# Refining a Nanobody Against a STAS/SEC14 Domain Protein

## The starting design and how it sits

The target is a STAS/SEC14 domain-containing protein from Cytophagales, and the binder is a nanobody of 114 residues. Structures and effects on binding alike are computed, read from a model's scoring of the predicted interface, and none has been measured.

Target sequence: MTHYPKECLKDVKVYFEIEAAADNDWITVHWQGFQKIERSKAGMLKELEVIKATGRTKVLNYNTAIKGPYPVGIDKWIAEEWLPKAASLGLKHAATIVSSNIFASLSAEQTEMAFDGGITYKNFEDEGAAIRWLSSV

Starting binder sequence: QVQLQESGGGLVQAGGSLRLSCAASGSVTGIQVGGWYRQAPGKQREFVAISYLFMIKYAGSVKGRFTISRDNAKNTVYLQMNSLEPEDTAVYYCNVVIDNLQYWGQGTQVTVSA

Modelled complex:
């Protein structure tokens, strides 16, 4: 399995970290701190680069260290720009670990979603559950 | 402290439209999750709509008629309600997550007359 060494993006502090380790078949992403539109886009574009470079079809996101809101307009950009591109590059499964209060606010229909292009996205509060799911698909 | 101010409710004829707003104020770093629930007289509170990142979901009874959105600069969640029916009559509550803490609004009445 092609790996990708740990890479961080920062301005004052690290806000994004990505790696495709040799001991698994997914891309691991850690998001940290307050996210601006530019930071969020830069990290997500880096995800696309790593998907393309490794050919991996799975992503594990850690969102528990994010502070504040998601940036204005990022949700629309993800849905209309990022997801179609990620699908065209072969992404099939994305797991996201969120805080317990975010997870508790989601309905059952929002814990797993399927998108055009064949991407299945699933939210978890438990890291072990996220890893078990990604290992099973 | 975080405070929620809901507005936009009221009386409207069937087929009409309303836009609900839920503005967060105080020590607000921003809304991570925005959602709407409603409770009709004598019924349990039910899910209406929720927005988290690109994940937007609606209750089946409102899908296609209601649209949830938000404006992060104003720390506000909206619910655009079109093609209203008498069955939509309820107290509508916003529910938000800010800094990983959940908050509920006090509710705003929506009444749809035949």
């Amino acid at each position: 399995m092609t790996h990708y060494p740990k890479e961080c993006l920062k301005d004052v502090k690290v806000y994004f970290e990505i790696e495709a380790a040799a001991d698994n078949d997914w891309i691991t992403v850690h998001w940290q701190g307050f996210q601006k539109i530019e930071r969020s886009k830069a990290g997500m574009l880096k995800e696309l680069e790593v998907i393309k470079a490794t050919g991996r079809t799975k992503v594990l996101n850690y969102n528990t260290a994010i502070k504040g809101p998601y940036p204005v307009g990022i949700d629309k950009w993800i849905a209309e720009e990022w997801l179609p591109k990620a699908a065209s590059l072969g992404l099939k499964h994305a797991a996201t670990i969120v805080s317990s209060n975010i997870f508790a606010s989601l309905s059952a229909e929002q814990t797993e979603m399927a998108f055009d292009g064949g991407i299945t996205y699933k939210n978890f509060e438990d890291e072990g559950a996220a890893i078990r799911w990604l290992s099973s698909v | 402290q975080v405070q929620l101010q809901e507005s936009g409710g009221g009386l409207v004829q069937a087929g009409g439209s309303l836009r609900l707003s839920c503005a967060a104020s105080g020590s607000v770093t921003g809304i991570q999750v925005g959602g709407w629930y409603r409770q009709a007289p004598g019924k349990q509170r039910e899910f209406v709509a929720i927005s988290y990142l690109f994940m937007i979901k609606y209750a089946g009874s409102v899908k296609g008629r209601f649209t949830i959105s938000r404006d992060n600069a104003k720390n506000t969640v909206y619910l655009q309600m079109n093609s209203l029916e008498p069955e939509d009559t309820a107290v509508y509550y916003c529910n938000v997550v800010i800094d990983n803490l959940q908050y509920w609004g006090q509710g705003t009445q929506v009444t749809v007359s035949a």

Residues are numbered sequentially along each chain as shown, not by an antibody scheme.

The nanobody sits over a surface built from several loops, neighboring helices and strand residues of the target. CDR2 covers the most ground. Binder Tyr52 hydrogen-bonds to target Tyr70 and packs against Tyr70, Val98, Ile102 and Leu106. Binder Phe54 lies among target Asp75, Ile78, Phe115 and Tyr121, while Met55 and Lys57 reach the Gln110 and Met113 side of the site. In CDR1, Gln32 and Val33 both rest on target Ile102, and Thr29 touches Phe34. In CDR3, Val97 also meets Ile102, and Asn100 hydrogen-bonds to Ser99 and, through its backbone, to Asn101. Framework Asn72 contributes a hydrogen bond to the backbone of target Tyr70.

Each round below changes the best design so far, called the parent, and compares the result with it.

## Isoleucine 56 to threonine

The first mutation is isoleucine 56 to threonine, in CDR2. Basically, it pushes predicted binding nowhere, and the parent is kept. Ile56 only grazes target Gln110, and Thr56 has no steady contact with the target at all. Binder Phe47 now packs on Gln110 instead. A side chain that does so little at the interface probably has little to lose when it becomes smaller and more polar.

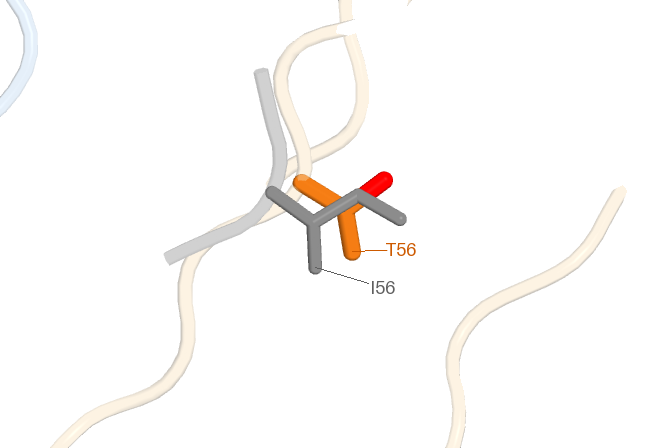
Isoleucine 56 to threonine, with the old side chain gray and the new one orange; no target residue (blue) is close enough to be drawn. In every panel, a dashed line is a polar contact in that particular model; the discussion ignores those that don't recur across predictions.

## Isoleucine 50 to valine, leucine 101 to lysine, glutamine 102 to arginine

This round combines isoleucine 50 to valine in CDR2 with leucine 101 to lysine and glutamine 102 to arginine in CDR3. Introduce the three together and what you get is an improvement in predicted binding, so the triple mutant becomes the parent. Val50 gives up the packing that Ile50 had on target Leu106 and Gln110, keeping only light touches there. Position 101 stays at the fringe of Asn101 before and after. The visible gain is at 102, where arginine packs on Ser105, which glutamine merely brushed. Arginine's longer reach may help, but the three mutations arrive together and the credit cannot be divided.

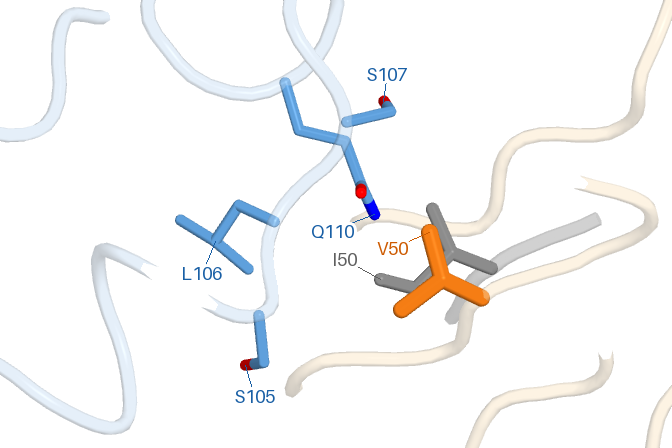
Isoleucine 50 to valine, near target Ser105, Leu106, Ser107 and Gln110.

## Glycine 30 to threonine, leucine 53 to isoleucine, arginine 102 to glutamine

Here glycine 30 in CDR1 becomes threonine, leucine 53 in CDR2 becomes isoleucine, and arginine 102 returns to glutamine. On this prediction, the trio would make binding much weaker, and the parent stands. In the parent, Gly30 lies lightly against target Gly68 and Pro69, Leu53 packs on Tyr70 and Ile78, and Arg102 packs on Ser105. The model finds no placement of the variant that it trusts, so there are no new contacts to compare. Any of the three could be responsible.

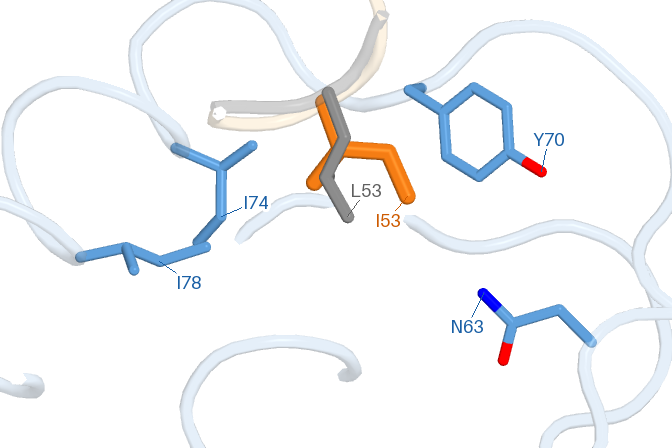
Leucine 53 to isoleucine, near target Asn63, Tyr70, Ile74 and Ile78.

## Glycine 30 to alanine

Now glycine 30 changes alone, to alanine. Basically, this single mutation pushes predicted binding sharply downward, and the parent is unchanged. Glycine sits close to target Gly68 and Pro69 with only slight contact, and with alanine the model loses its confident placement of the binder. The addition is one methyl group, so the likely reading is that this spot has little room for any side chain, or that the loop needs glycine's flexibility.

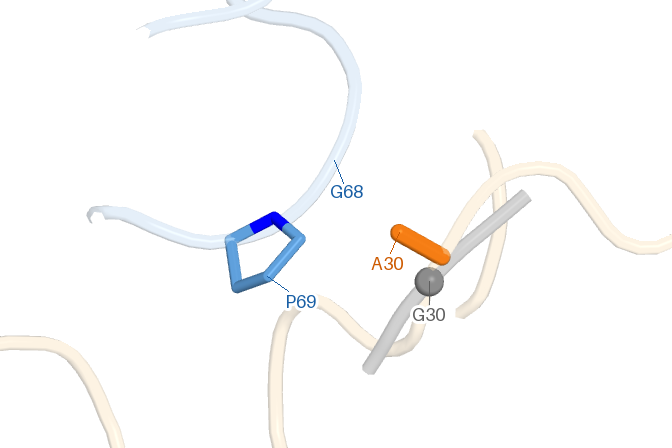
Glycine 30 to alanine, near target Gly68 and Pro69.

## Asparagine 100 to aspartate

In CDR3, asparagine 100 becomes aspartate. Introduce it and what you get is no shift in predicted binding, so the parent remains. Asn100 hydrogen-bonds to target Ser99 and packs on it, and its backbone hydrogen-bonds to Asn101. Asp100 keeps both hydrogen bonds but loses the packing on Ser99, while binder Val50 gains packing on Gln110. The two side chains are nearly the same size and both are polar, which probably explains why the exchange is tolerated.

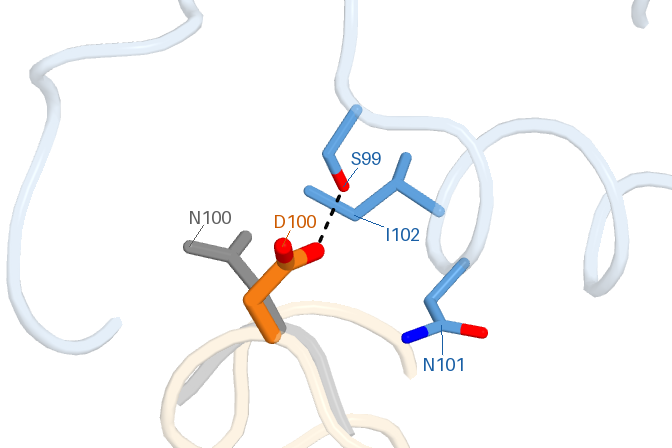
Asparagine 100 to aspartate, near target Ser99, Asn101 and Ile102.

## Phenylalanine 54 to isoleucine, arginine 102 to glutamate

This pair swaps phenylalanine 54 in CDR2 for isoleucine and arginine 102 in CDR3 for glutamate. On this prediction, the two would make binding much weaker, and the parent is kept. Phe54 fills a space among target Asp75, Ile78, Phe115 and Tyr121, and Arg102 packs on Ser105. The variant has no reliable pose in which to look for replacements. Isoleucine lacks the broad aromatic ring and glutamate reverses the charge at 102; either loss could matter, and this round does not separate them.

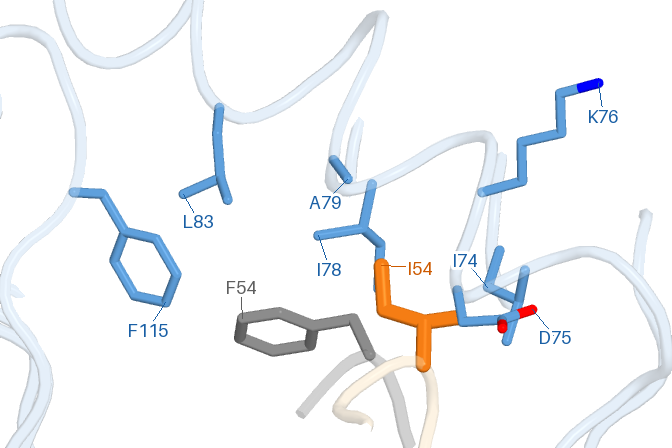
Phenylalanine 54 to isoleucine, laid onto the earlier design's pose, near target Ile74, Asp75, Ile78, Leu83 and Phe115.

## Glutamine 32 to histidine

Glutamine 32, in CDR1, becomes histidine. Basically, the mutation pushes predicted binding downward, and the parent stays. Gln32 packs on target Ile102. His32 turns to Gly68 instead, packing there and hydrogen-bonding to its backbone, while binder Val97 picks up packing on Asn101. The new contacts evidently do not make up for what is lost. One possible reason is that histidine's rigid ring adapts less easily than glutamine's flexible chain.

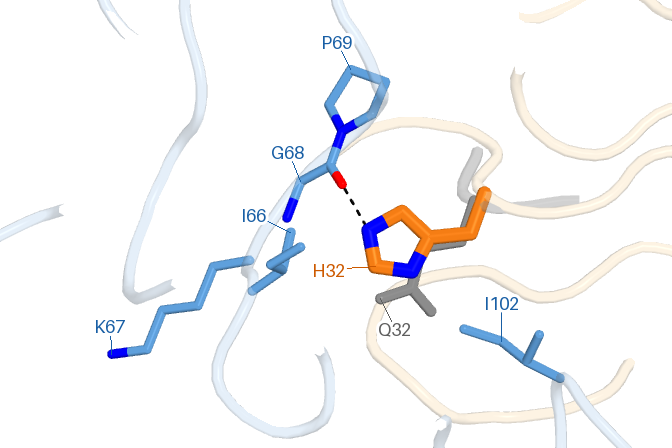
Glutamine 32 to histidine, near target Ile66, Lys67, Gly68, Pro69 and Ile102.

## Tyrosine 52 to phenylalanine, phenylalanine 54 to glutamine, asparagine 95 to serine

Three mutations come together: tyrosine 52 to phenylalanine and phenylalanine 54 to glutamine in CDR2, and asparagine 95 to serine in CDR3. Introduce them and what you get is a large decline in predicted binding, so the parent is retained. Tyr52 supplies both the hydrogen bond to target Tyr70 and packing on four residues, Phe54 packs in its largely hydrophobic surroundings, and Asn95 only skims Ser105. The variant cannot be placed with confidence. Phenylalanine has no hydroxyl for that hydrogen bond, and glutamine brings polarity where an aromatic ring sat, but the blame stays shared.

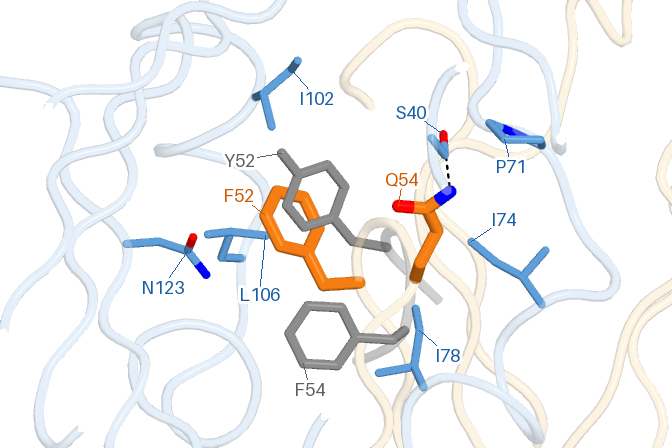
Tyrosine 52 to phenylalanine and phenylalanine 54 to glutamine, near target Pro71, Ile74, Ile78, Ile102 and Leu106.

## Tyrosine 52 to phenylalanine, arginine 102 to aspartate

Tyrosine 52 to phenylalanine returns, now paired with arginine 102 to aspartate. On this prediction, the pair would make binding much weaker, and the parent is not replaced. Again the parent's Tyr52 contacts and the packing of Arg102 on target Ser105 have no trustworthy counterpart in the variant. The hydroxyl is gone from 52, and at 102 a long positive side chain gives way to a short negative one. Both changes are plausible causes, and neither is isolated.

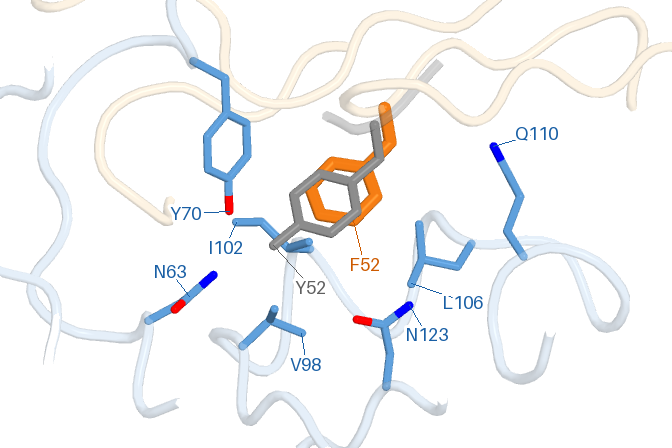
Tyrosine 52 to phenylalanine, near target Tyr70, Val98, Ile102 and Leu106.

## Arginine 102 to lysine

Arginine 102 now changes alone, to lysine. Basically, this pushes predicted binding nowhere, and the parent is kept. Lys102 makes only light contact with target Asn101, Ala104 and Ser105, where arginine packed on Ser105. Around it, Thr29 gains packing on Phe34, and Val97 moves its packing from Ile102 to Asn101. Lysine keeps the length and positive charge of arginine, and that similarity may be what preserves the score.

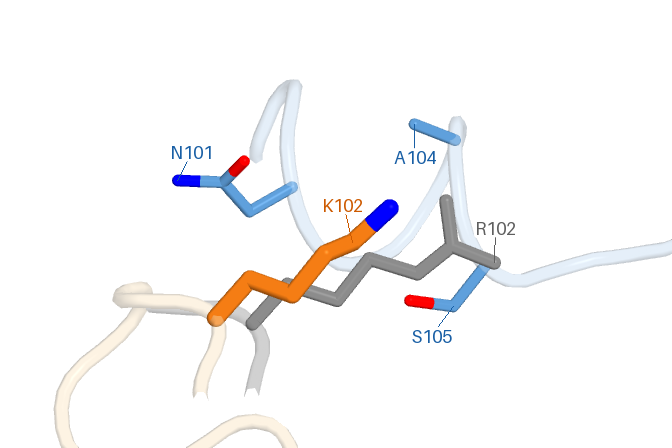
Arginine 102 to lysine, near target Asn101, Ala104 and Ser105.

## Valine 33 to phenylalanine, tyrosine 52 to valine

This round pairs valine 33 to phenylalanine in CDR1 with tyrosine 52 to valine in CDR2. Introduce both and what you get is a decline in predicted binding, leaving the parent in place. Phe33 keeps the packing on target Ile102 and adds Leu106. Val52 loses the hydrogen bond to Tyr70 and the packing on Tyr70, Val98 and Ile102, reaching Gln110 and Met113 instead. The whole pose shifts: Phe54 leaves Phe115 and Tyr121 for Tyr70, and Gln32 leaves Ile102. Valine can neither form tyrosine's hydrogen bond nor match its span, a likely contributor, although Phe33 may share in the effect.

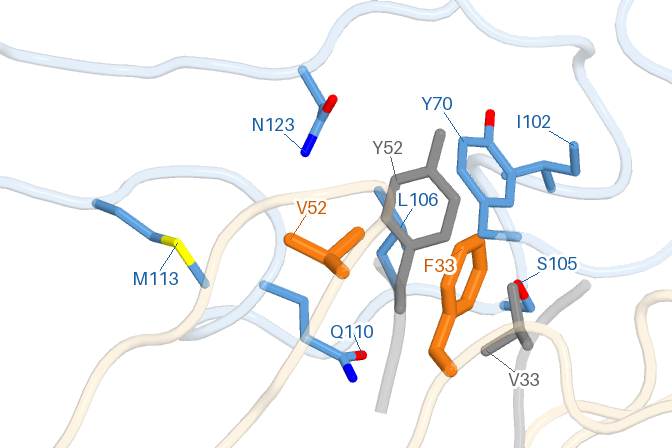
Valine 33 to phenylalanine and tyrosine 52 to valine, near target Tyr70, Ile102, Leu106, Gln110 and Met113.

## Asparagine 95 to aspartate

Asparagine 95, in CDR3, becomes aspartate. On this prediction, the mutation would make binding stronger, and the variant becomes the parent. Its own contact hardly changes, since both side chains just skim target Ser105. The differences appear elsewhere: Thr29 packs on Phe34, and Val50 packs on Gln110 and hydrogen-bonds to it through its backbone. How a negative charge at 95 would bring this about is not clear from the contacts.

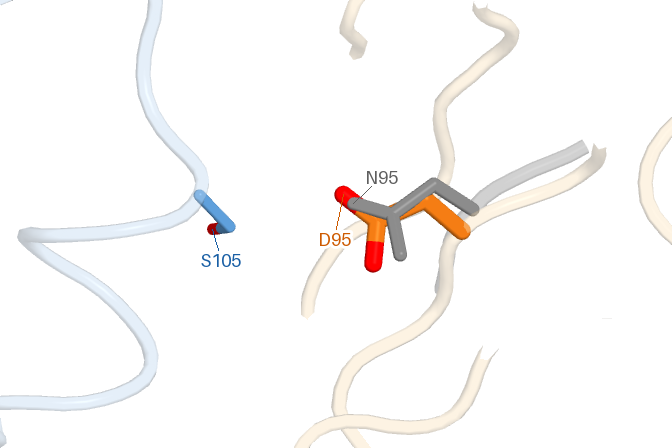
Asparagine 95 to aspartate, near target Ser105.

## Leucine 53 to phenylalanine, methionine 55 to threonine

Two CDR2 mutations arrive together, leucine 53 to phenylalanine and methionine 55 to threonine. Basically, the pair pushes predicted binding upward, and it is carried forward as the parent. Phe53 retains leucine's packing on target Tyr70 and Ile78 and adds Ile74. Thr55 keeps the backbone hydrogen bond to Gln110 and adds one from its side chain, at the price of methionine's packing on Tyr121. Val50 loses its backbone hydrogen bond to Gln110. A larger aromatic surface at 53 and a hydroxyl at 55 both look suitable, but their shares are unknown.

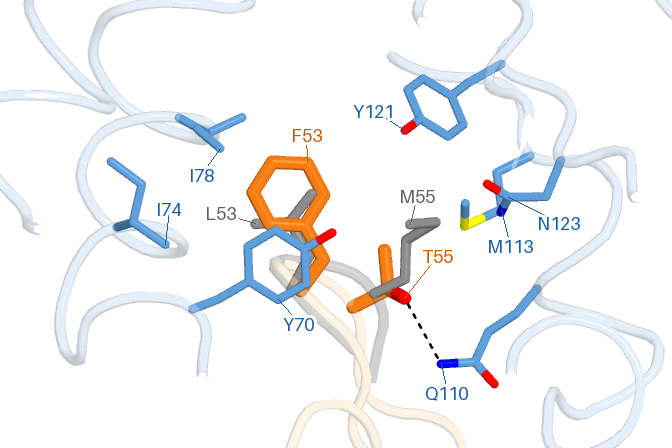
Leucine 53 to phenylalanine and methionine 55 to threonine, near target Tyr70, Ile74, Ile78, Gln110 and Met113.

## Phenylalanine 53 to glycine

Phenylalanine 53 is now cut back to glycine. Introduce this mutation and what you get is a large decline in predicted binding, so the parent holds. The packing on target Tyr70, Ile74 and Ile78 shrinks to faint contact with Tyr70 and Asp75. Tyr52 also loses its hydrogen bond to Tyr70, Thr55 its backbone hydrogen bond to Gln110, and Val33 its packing on Ser105. Removing the side chain takes away the hydrophobic surface at 53, the probable root of the loss.

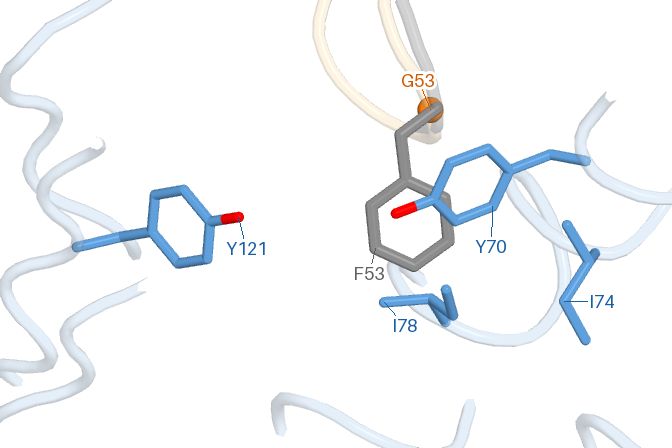
Phenylalanine 53 to glycine, near target Tyr70, Ile74, Ile78 and Tyr121.

## Isoleucine 31 to glutamine, threonine 55 to aspartate

Isoleucine 31 in CDR1 becomes glutamine, and threonine 55 in CDR2 becomes aspartate. On this prediction, the two would make binding much weaker, and the parent stays. Position 31 touches target Pro69 and Tyr70 only lightly in either form. Asp55 keeps the side-chain hydrogen bond to Gln110 and the packing on Met113, and even packs on Gln110, but the backbone hydrogen bond to Gln110 disappears. A full charge is costlier to bury than a hydroxyl, which may count against aspartate, though glutamine 31 is not cleared.

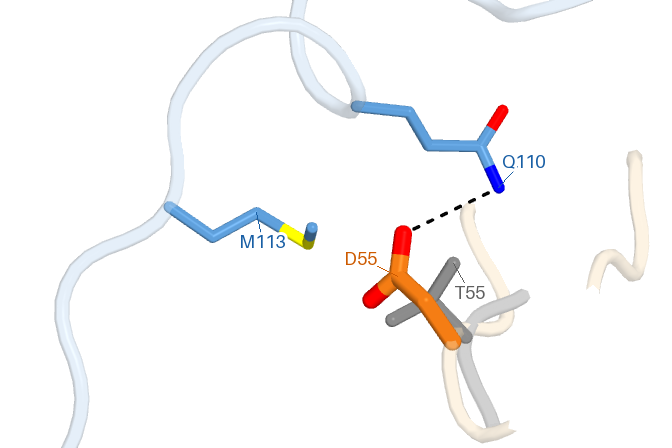
Threonine 55 to aspartate, near target Gln110 and Met113.

## Arginine 102 to histidine

Arginine 102 is changed alone once more, to histidine. Basically, it pushes predicted binding sharply downward, and the parent is retained. In this parent, Arg102 packs on target Asn101 and Ser105 and hydrogen-bonds to the backbone of Ala104. His102 keeps the packing and hydrogen-bonds to Ser105 and, through its own backbone, to Asn101. Locally that looks no poorer. Elsewhere, Gln32 loses its hydrogen bond to the backbone of Ile66, and Thr55 its backbone hydrogen bond to Gln110. Histidine is shorter than arginine and often uncharged, which may matter more than the local contacts suggest.

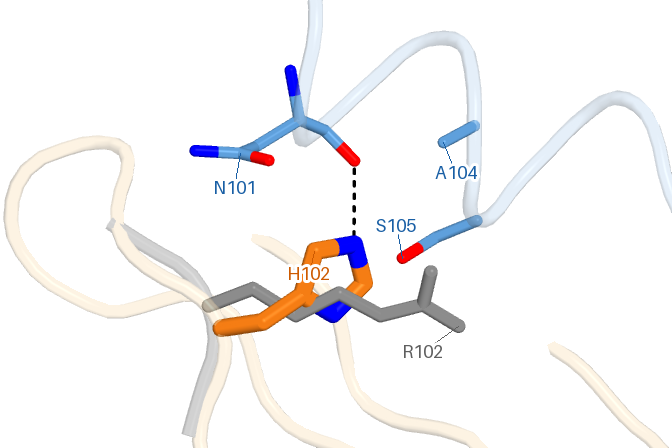
Arginine 102 to histidine, near target Asn101, Ala104 and Ser105.

## Threonine 29 to isoleucine, valine 97 to leucine

This round joins threonine 29 to isoleucine in CDR1 with valine 97 to leucine in CDR3. Introduce the pair and what you get is a large decline in predicted binding, and the parent is kept. Ile29 gives up target Phe34 for a slight touch on Gly68 and Pro69. Leu97 still packs on Ile102 and adds Asn101. Yet Gln32 loses both its packing on Ile102 and its hydrogen bond to the backbone of Ile66, and Tyr52 loses its hydrogen bond to Tyr70. Leucine's extra bulk may disturb its neighbors, but the mutation at 29 could be equally at fault.

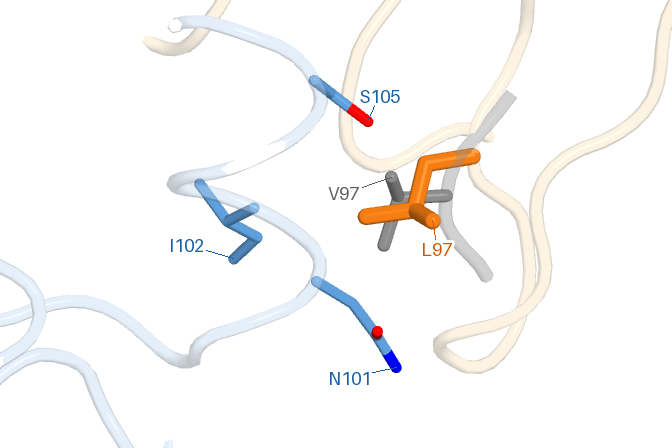
Valine 97 to leucine, near target Asn101, Ile102 and Ser105.

## Threonine 29 to tyrosine, valine 97 to alanine

The same two positions change again, threonine 29 to tyrosine and valine 97 to alanine. On this prediction, the pair would make binding weaker, and the parent stands. Tyr29 keeps the packing on target Phe34 and adds Lys67. Ala97 is left with slight contact to Ile102 and Ser105, Arg102 no longer packs on Asn101 or Ser105, and Gln32 loses its hydrogen bond to the backbone of Ile66. Alanine is probably too small to replace valine's packing, though the two mutations are not tested apart.

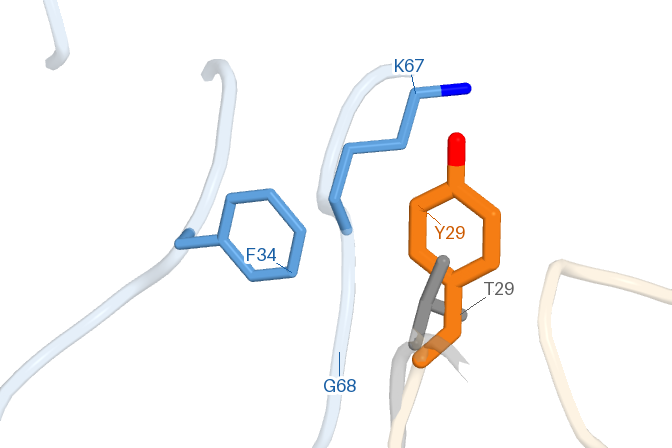
Threonine 29 to tyrosine, near target Phe34, Lys67 and Gly68.

## The best design

The best design is the parent carrying Val50, Phe53, Thr55, Asp95, Lys101 and Arg102. Its predicted binding is far better than that of the starting design, and the model places it with confidence.

Final binder sequence: QVQLQESGGGLVQAGGSLRLSCAASGSVTGIQVGGWYRQAPGKQREFVAVSYFFTIKYAGSVKGRFTISRDNAKNTVYLQMNSLEPEDTAVYYCDVVIDNKRYWGQGTQVTVSA

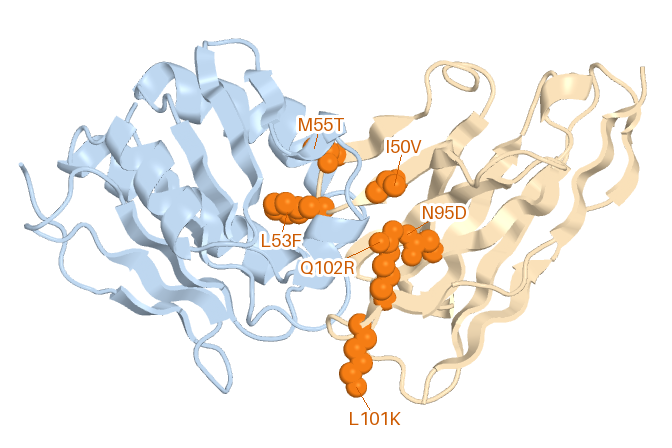
The whole final complex, with the target pale blue, the binder pale orange, and the side chains that differ from the start as orange spheres.

## What this target wants from a binder

The predictions favor a CDR2 that does most of the work. Position 53 needs a sizeable hydrophobic side chain against target Tyr70, Ile74 and Ile78; glycine there is strongly disfavored, and phenylalanine is the best-supported choice, though it arrived with Thr55. Tyrosine at 52 and phenylalanine at 54 are worth keeping, since every design that altered them did worse, always alongside another mutation. At 55, a small side chain that can hydrogen-bond to Gln110 fits the best design, while aspartate appears risky.

In CDR1, the predictions favor glycine at 30, where even alanine is costly, and glutamine rather than histidine at 32. In CDR3, position 102 favors a long, positively charged side chain near Asn101, Ala104 and Ser105: lysine matches arginine, histidine does not, and the designs with glutamine, glutamate or aspartate there fared badly in combination. Aspartate at 95 helps for reasons the contacts leave open, and 100 accepts either asparagine or aspartate. Valine at 97 and threonine at 29 are the safer choices, on evidence from paired mutations only.

The broader lesson is to weigh the whole interface. Several mutations gain a local contact yet score worse as contacts elsewhere disappear.